Side-chain recognition between a minibinder and an HD-GYP domain protein

The target was an HD-GYP domain-containing protein from Dorea, possibly a single domain of the full protein. Its site consisted mostly of helices, with an adjoining loop, and mixed hydrophobic side chains with polar and charged ones.

Target sequence: MLLTDQLEEKVKIHSHNTMRYAVQLAKDAGLDEKEIYQVQVAANLHDIGKLAIPEEILMKPGKLTEEERKIIMGHTAYGDEMLKDIFSVEIRRMVRYHHENEDGSGYHHLLGDQIIYGAKIIHICDVYDALASDRPYRRAWPDEEVLQYIREQSGRMFDPELTNIFLKMKMKDE

Starting sequence of the 64-residue binder: MLRFIKALLSFAVSSGSPVFLEQAILALDLKADREKDTEIKEKIRSILKEFKKKYRGYFSFFSR

Co-folded model of the target and the binder:
């Protein structure tokens, strides 16, 4: 009970941070108000499907088995399904595909041109906050190292144009 | 399902967006209206009632 409440709170905090970054990135990328709102909702809810995953797997220290990894990967589809009949298909696709990489190596193996744009926005912001925050199995990276990693993944994980905009966005924050 | 609905509402509140929260509440009200299982329908409505009561100040614009 207490551990479950703590897990939900950590998911909510990460999701809020991701949402804040994603909304600003969407604005800087020139999305209209409807699209920005869709990104806001999808980013806030992108990890909601983790509530369906056993806590002992989510919080496991050390290396995950292939089966455990597949279970964690399922949070994207769980989130999409949980939002059925509540939010639009666009928001649901952003939640489902927020772990997709430009090179097709993501959870659902979409190539960059198949990924809904809002999911690309959330993907960068999600990775940024995850690396910049403490986790049960890893200390937070210094911000400089996180930004360097994101730069290095341009064109592989992340859309190159969005990566440039994101890096400029973080320079303004400093 | 019911834990998920509570979490959805909690996440919407944390967003700081009244529009997001209002959309979530309206969608869940509609979902409750379409629910054929009376027990599930009443549980959803109970959750929404308690949530609206707890965050009444946040809803002042919505209730106009």
């Amino acid at each position: 009970m207490l551990l479950t409440d703590q897990l939900e709170e950590k998911v909510k905090i990460h999701s809020h941070n991701t949402m804040r970054y994603a909304v600003q990135l969407a604005k800087d990328a020139g999305l209209d108000e409807k699209e920005i709102y869709q990104v806001q909702v999808a980013a806030n809810l992108h990890d909601i499907g983790k509530l369906a995953i056993p806590e002992e797997i989510l919080m496991k220290p050390g290396k995950l088995t292939e089966e455990e990894r597949k279970i964690i990967m399922g949070h994207t589809a769980y989130g999409d399904e949980m939002l059925k009949d509540i939010f639009s298909v666009e928001i649901r696709r952003m939640v489902r595909y927020h772990h997709e990489n430009e090179d097709g190596s993501g959870y659902h193996h979409l190539l960059g041109d198949q990924i809904i744009y809002g999911a690309k926005i959330i993907h960068i912001c999600d990775v940024y906050d995850a690396l910049a925050s403490d986790r049960p199995y890893r200390r937070a990276w210094p911000d400089e190292e996180v930004l360097q990693y994101i730069r290095e993944q341009s064109g592989r994980m992340f859309d190159p144009e969005l990566t440039n905009i994101f890096l400029k966005m973080k320079m303004k924050d400093e | 399902m019911l834990r998920f609905i509570k979490a959805l509402l909690s996440f919407a509140v944390s967003s700081g967006s009244p529009v997001f929260l209002e959309q979530a509440i309206l969608a869940l009200d509609l979902k409750a209206d379409r629910e054929k299982d009376t027990e599930i329908k009443e549980k959803i409505r109970s959750i929404l009632k308690e949530f609206k009561k707890k965050y009444r100040g946040y809803f002042s614009f919505f209730s106009r």

All structures and binding effects described here came from computation rather than measurement. Each step placed two mutations in the template, meaning the best binder so far. At the outset, the binder's first helix lay against target residues including Lys12, Asn44, Leu45 and Ile48, and its second against Tyr37, Val41, Ile86 and Phe87.

The first step made Phe20→Tyr and Ala24→Arg in the second helix. Phe20 had rested on target Val41, Asn44, Leu45 and Phe87, while Ala24 grazed Phe87. The predicted effect on binding was a large reduction. No reliable bound arrangement emerged. A long, charged arginine may have been awkward beside this hydrophobic patch, although the two mutations were not separated.

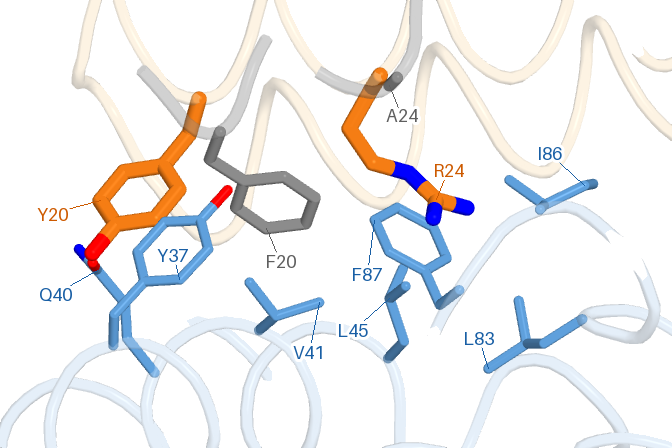
Phe20→Tyr and Ala24→Arg laid onto the template's pose near target Val41, Leu45 and Phe87, with old side chains gray, new ones orange and target residues blue. Throughout, dashed lines are the polar contacts of just the one model drawn; the text goes by what most predictions agree on, which may be fewer bonds.

Phe20→Met and Ala24→Val altered the same two contacts with that patch. The computed reading was probably no real difference in affinity, and the template stayed. Met20 lay against target Tyr37, Val41, Asn44 and Leu45, with a backbone hydrogen bond to Tyr37, while Val24 took over contact with Phe87. A few first-helix contacts lapsed, but flexible methionine and compact valine apparently shared the ring's work.

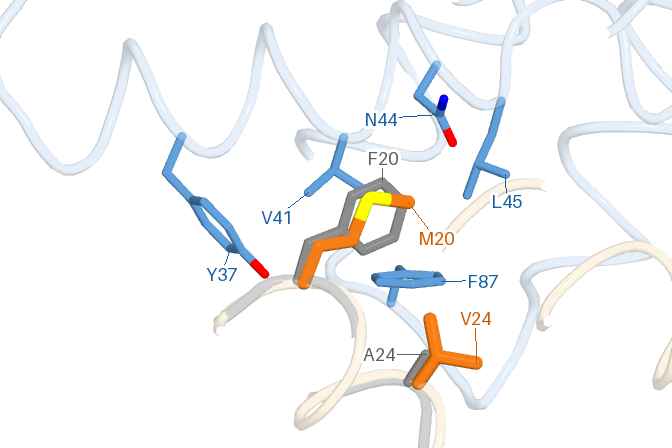
Phe20→Met and Ala24→Val with target Tyr37, Val41, Leu45 and Phe87.

Next came Gln23→Ala and Ala27→Ser. Gln23 had hydrogen-bonded to target Tyr37 and leaned on both Tyr37 and Phe87, and Ala27 had touched Ile86. Modelled binding was diminished. Ala23 scarcely reached Tyr37, while Ser27 gained a hydrogen bond to the Ile86 backbone. That bond probably could not repay the loss of a side chain spanning two aromatic rings.

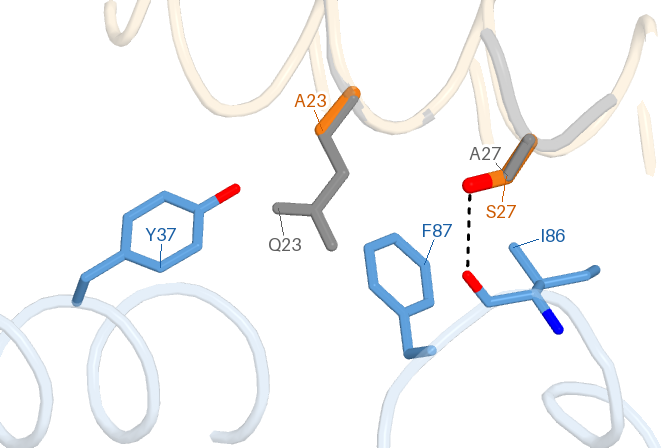
Gln23→Ala and Ala27→Ser with target Tyr37, Ile86 and Phe87.

Leu8→Val and Phe11→Glu changed the first helix. Leu8 had contacted target Leu45, Ile86 and Phe87; Phe11 had sat among Val11, Lys12, Ser15, Asn44, Leu45 and Ile48, with a backbone hydrogen bond to Asn44. The variant was predicted to be far less able to bind, and its position on the target was uncertain. Shortening the leucine and placing a carboxylate among nonpolar groups could each have been costly.

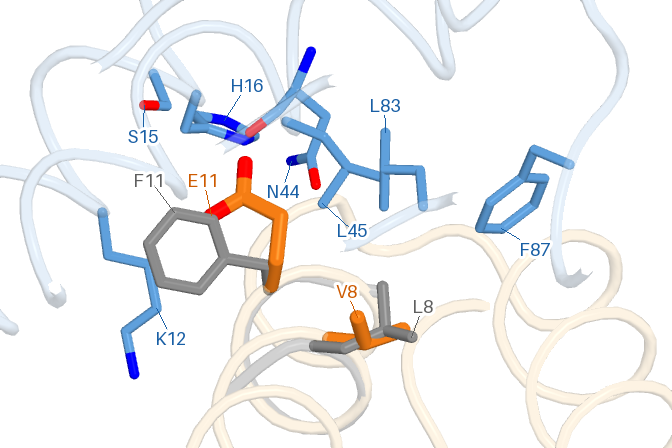
Leu8→Val and Phe11→Glu laid onto the template's pose near target Lys12, Asn44, Leu45 and Phe87.

Phe20→Ile and Ala24→Met returned to the pair facing target Val41, Leu45 and Phe87. What this did to predicted binding was reduce it. Ile20 met only Gln40 and Val41, and Met24 reached Leu45 and Phe87. Binder Leu8 traded its three partners for target Ile48, suggesting that the redistributed bulk disturbed the neighbouring helix.

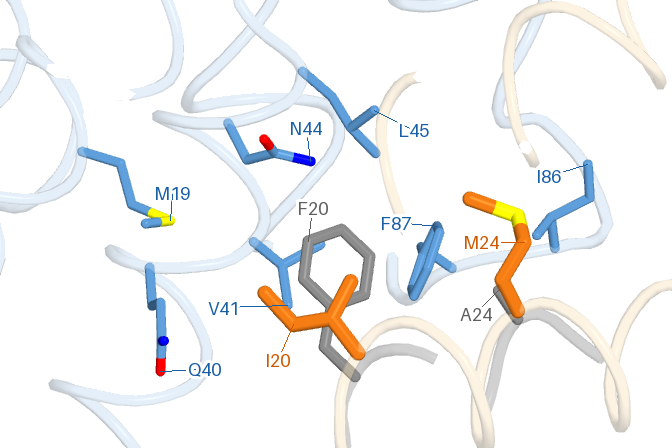
Phe20→Ile and Ala24→Met with target Gln40, Val41, Leu45 and Phe87.

Arg3→Ile and Phe11→Tyr replaced a contact with target Thr4 and the ring lodged between Lys12 and Leu45. Judged against the template, the computed effect was a reduction in binding. Ile3 touched target Leu2. Tyr11 retained Lys12, Asn44, Leu45 and Ile48 but lost Val11, Ser15 and the backbone hydrogen bond, so the added hydroxyl may have made the ring too long for its niche.

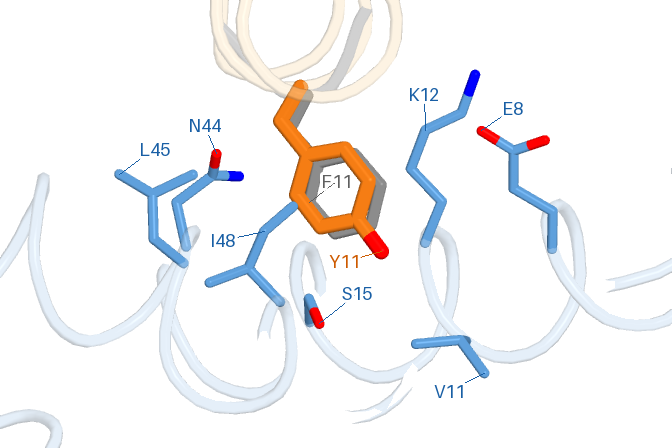
Phe11→Tyr with target Val11, Lys12, Ser15, Asn44 and Leu45.

The following step paired Ser14→Tyr with Phe20→Glu. Ser14 had touched target Lys12 and made a backbone hydrogen bond to His16, and Phe20 had covered the patch around Val41. The prediction was a probable large loss in affinity. The binder could not be placed with confidence. Burying a charge against Val41 and Leu45 was a plausible cause, as was crowding by tyrosine.

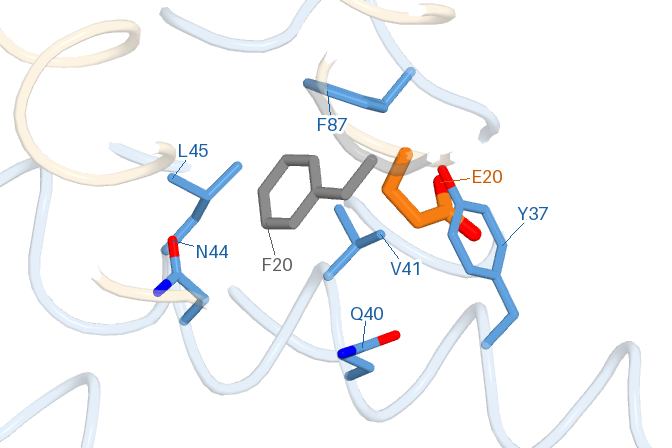
Phe20→Glu laid onto the template's pose near target Val41, Asn44, Leu45 and Phe87.

Ser17→Gln and Phe20→Val changed a loop residue that brushed target Gln40, along with the ring over Leu45 and Phe87. Predicted binding was greatly diminished. Gln17 settled against Gln40, but Val20, like isoleucine before it, reached only Gln40 and Val41. Side chains branched close to the backbone seemed unable to extend across the patch.

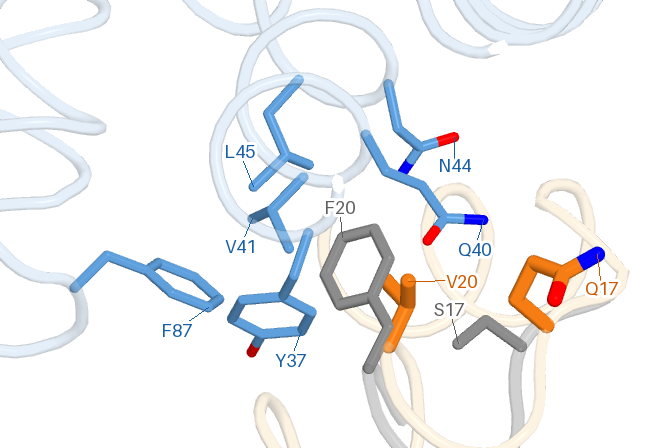
Ser17→Gln and Phe20→Val with target Gln40, Val41, Leu45 and Phe87.

Phe4→Met and Ala27→Glu were tried next. Phe4 had lain on target Ile48 and Met82, and Ala27 on Ile86. The variant was expected to be less able to bind. Met4 kept only Met82, Glu27 still touched Ile86, and binder Arg34 gained a hydrogen bond to the target's Asp85 backbone. Thinner hydrophobic cover, or an acid beside Ile86, may have outweighed that gain.

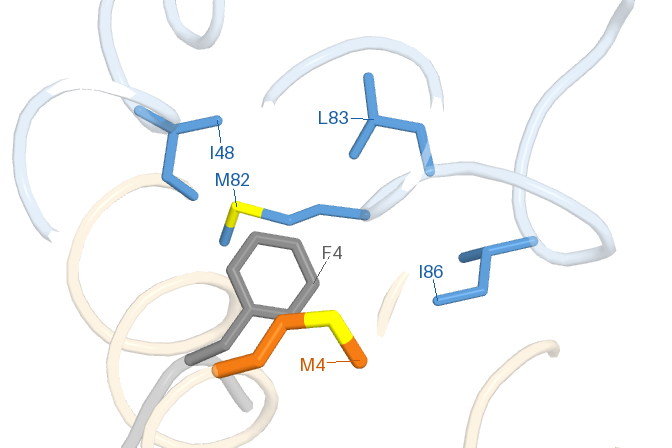
Phe4→Met with target Ile48, Met82, Leu83 and Ile86.

Ala7→Tyr and Phe11→Tyr fell one helical turn apart. Ala7 had just reached target Glu8, Ile48 and Leu51, next to the Phe11 niche. The pair sharply reduced modelled binding. Tyr7 met Leu45, Ile48 and Leu51, and the two tyrosines hydrogen-bonded to the backbones of Ile48 and Lys12, respectively. Binder Arg3 also paired with target Glu8, but Ser14 lost its hold on Lys12 and His16. Despite the new bonds, two large rings may have shifted the helix out of its seat.

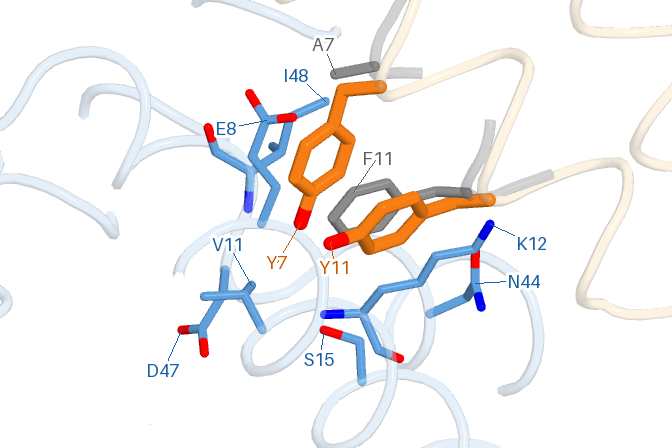
Ala7→Tyr and Phe11→Tyr with target Lys12, Ser15, Asn44 and Ile48.

Ala7→Leu and Phe20→Leu altered the light contact near target Ile48 and the broad one across Val41, Leu45 and Phe87. The predicted effect was a large reduction in binding, with no dependable docking. Both replacements were hydrophobic, so shape was the likelier difficulty: perhaps too much bulk at position 7, or too little reach at position 20.

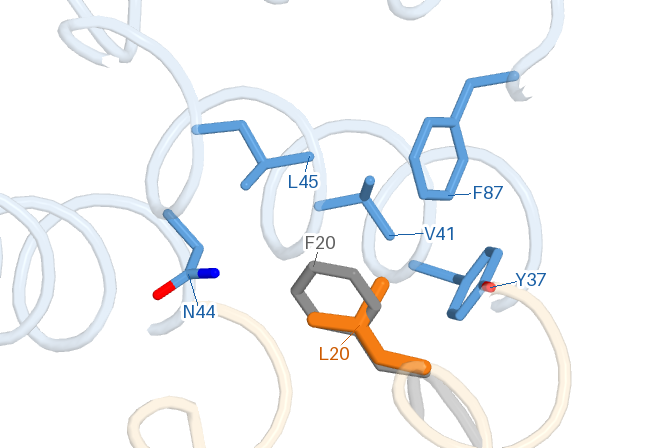
Phe20→Leu with target Val41, Asn44, Leu45 and Phe87.

Phe4→Val and Ser17→His exchanged the ring on target Ile48 and Met82 and the serine near Gln40. The computed verdict was a probable large loss in affinity. Val4 held only Met82. His17 lay against Tyr37 and Gln40, while binder Val19 lost target Tyr37 and Gln23 lost Phe87. Valine presumably left a gap, and histidine may have displaced its neighbours.

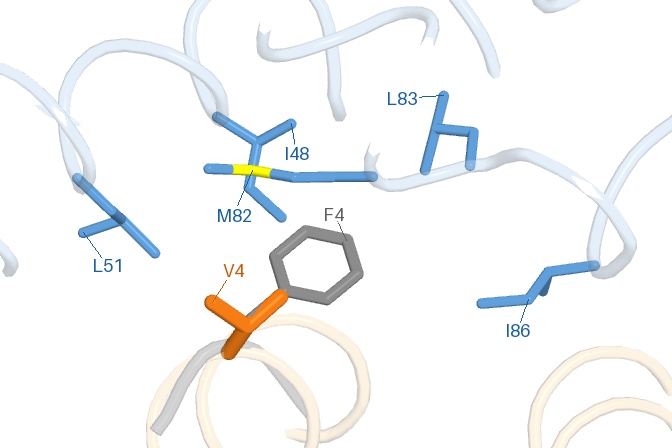
Phe4→Val with target Ile48, Met82 and Ile86.

Phe11→His and Val19→Arg followed. Phe11 had occupied the niche lined by target Lys12, Asn44 and Leu45, and Val19 had leaned on Tyr37. Predicted binding was enhanced, and this variant became the template. His11 kept Lys12 and Leu45 and hydrogen-bonded to both the side chain and the backbone of Asn44. Arg19 lay on Tyr37 with a backbone hydrogen bond, and binder Arg3 formed a salt bridge with target Glu8. A compact polar ring plausibly suited this partly polar niche, though the gain could not be assigned to either mutation alone.

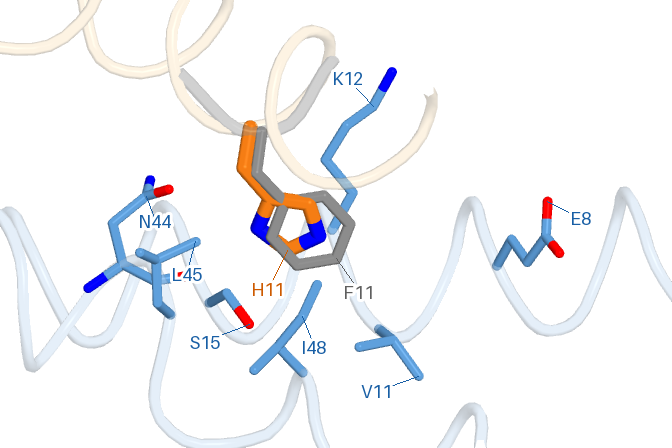
Phe11→His with target Lys12, Asn44, Leu45 and Ile48.

The next step made Val13→Ala and Ala27→Gly. Val13 had no lasting target contact, whereas Ala27 rested on Ile86. The variant was predicted to be better able to bind, and both mutations were carried forward. Ala13 remained uninvolved and Gly27 only skimmed Ile86. However, binder Gln23 and Lys31 now hydrogen-bonded to the target backbone at Ile86 and Lys84, respectively, and Lys31 also touched Ile86. Removing a methyl group may have let the helix approach this loop, at the price of two first-helix contacts.

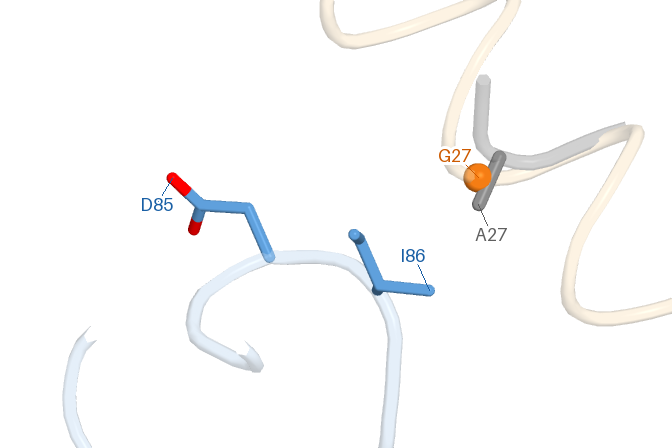
Ala27→Gly with target Asp85 and Ile86.

Arg19→Lys and Gln23→Phe changed two residues hydrogen-bonded to target Tyr37; Gln23 also bonded to the Ile86 backbone and touched Phe87. The result was to reduce computed binding greatly. Both new side chains merely rested on Tyr37, and binder Lys31 lost its bond to target Lys84. A phenyl ring cannot supply glutamine's hydrogen bonds, which probably loosened the second helix.

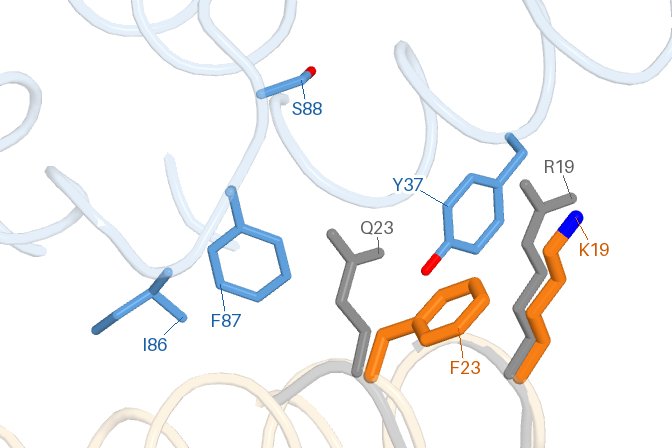
Arg19→Lys and Gln23→Phe with target Tyr37, Ile86 and Phe87.

Ala7→Arg and Arg19→Val replaced the alanine grazing target Ile48 and Leu51 and the arginine on Tyr37. The predicted effect on binding was a reduction. Arg7 touched Ile48 and Leu51 and formed a salt bridge with Glu8, while Val19 kept contact with Tyr37 without the hydrogen bond. That loss may have mattered, or position 7 may again have lacked room.

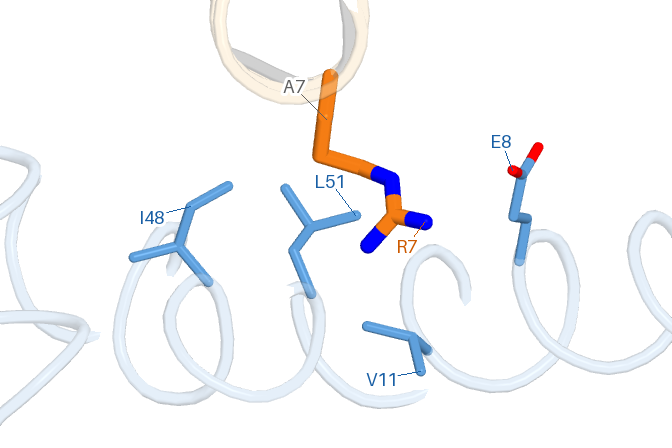
Ala7→Arg with target Glu8, Ile48 and Leu51.

Ser10→Gly and Ser17→Pro removed a serine hydrogen-bonded to target Lys12 and another lightly touching Tyr37 and Gln40. The modelling pointed to a probable large loss in affinity. Gly10 hardly met Lys12, and Pro17 sat against Gln40. One lost bond did not readily explain so much; glycine may also have weakened the helix, or proline strained the loop.

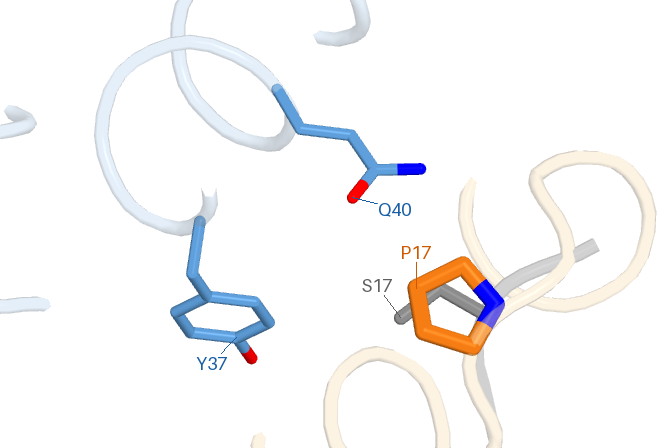
Ser17→Pro with target Tyr37 and Gln40.

Gln23→Glu and Leu30→Arg changed the glutamine linking target Tyr37, Ile86 and Phe87, and a leucine without a regular partner. Predicted binding was preserved, and the template was retained. Glu23 kept the hydrogen bond to Tyr37 and the contact with Phe87 but lost the bond to Ile86. Arg30 bonded to the backbone of Asp85 and Ile86, possibly compensating.

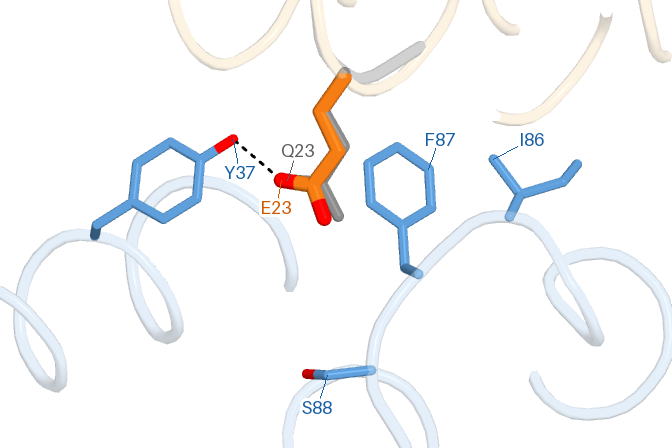
Gln23→Glu with target Tyr37, Ile86 and Phe87.

Ser17→Asn and Phe20→Tyr altered the serine near target Tyr37 and Gln40 and the ring on Val41, Asn44, Leu45 and Phe87. The variant was expected to be about as able to bind as the template, and was not adopted. Asn17 hydrogen-bonded to Gln40. Tyr20 kept all the ring's partners, added Tyr37 and hydrogen-bonded to Asn44, while binder Arg19 lost its bond to Tyr37. Tyrosine could therefore fit here, casting suspicion on Arg24 in the first step, although the template had since changed.

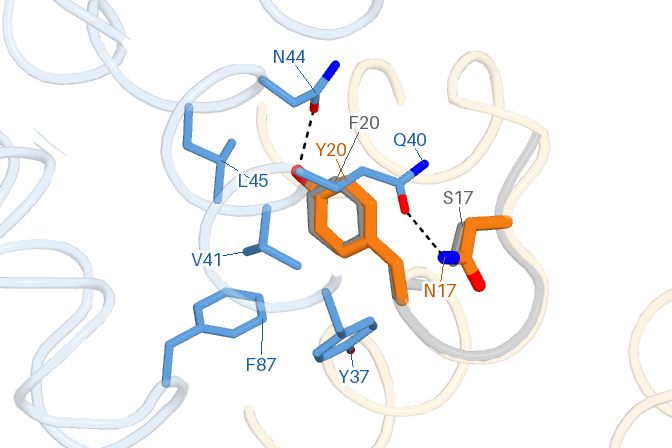
Ser17→Asn and Phe20→Tyr with target Tyr37, Gln40, Asn44 and Phe87.

The best design overall carried Phe11→His, Val13→Ala, Val19→Arg and Ala27→Gly. It was predicted to bind better than the starting design, with a confidently modelled interface.

Final sequence: MLRFIKALLSHAASSGSPRFLEQAILGLDLKADREKDTEIKEKIRSILKEFKKKYRGYFSFFSR

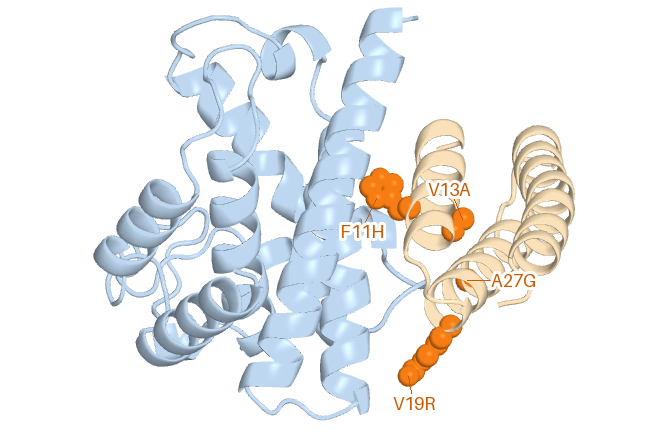
The final complex, with the target pale blue, the binder pale orange and side chains that differ from the start shown as orange spheres.

Because mutations came in pairs, preferences at single positions remained inferences. The predictions favored a hydrophobic core in which binder Phe4 covered target Ile48, Met82, Leu83 and Ile86, Leu8 met Leu45, Ile86 and Phe87, and Phe20 spanned Val41 to Phe87. Position 20 accepted tyrosine or methionine in suitable company, whereas variants with branched or acidic residues there fared poorly. At position 11 the predictions favored histidine, a small ring able to hydrogen-bond to target Asn44, over tyrosine or glutamate.

Around that core, they favored polar anchors: binder Arg3 on target Glu8, Ser10 on Lys12, Arg19 on Tyr37, a hydrogen-bonding glutamine or glutamate at position 23, and Lys31 and Arg34 reaching Lys84 and Asp85. They also favored small residues where the surfaces came close, with alanine at position 7, glycine at 27 and serine or asparagine at 17. The changes to avoid were shrinking Phe4 or Leu8, burying charge in the hydrophobic patch, and adding bulk at these close approaches, even when it brought new contacts.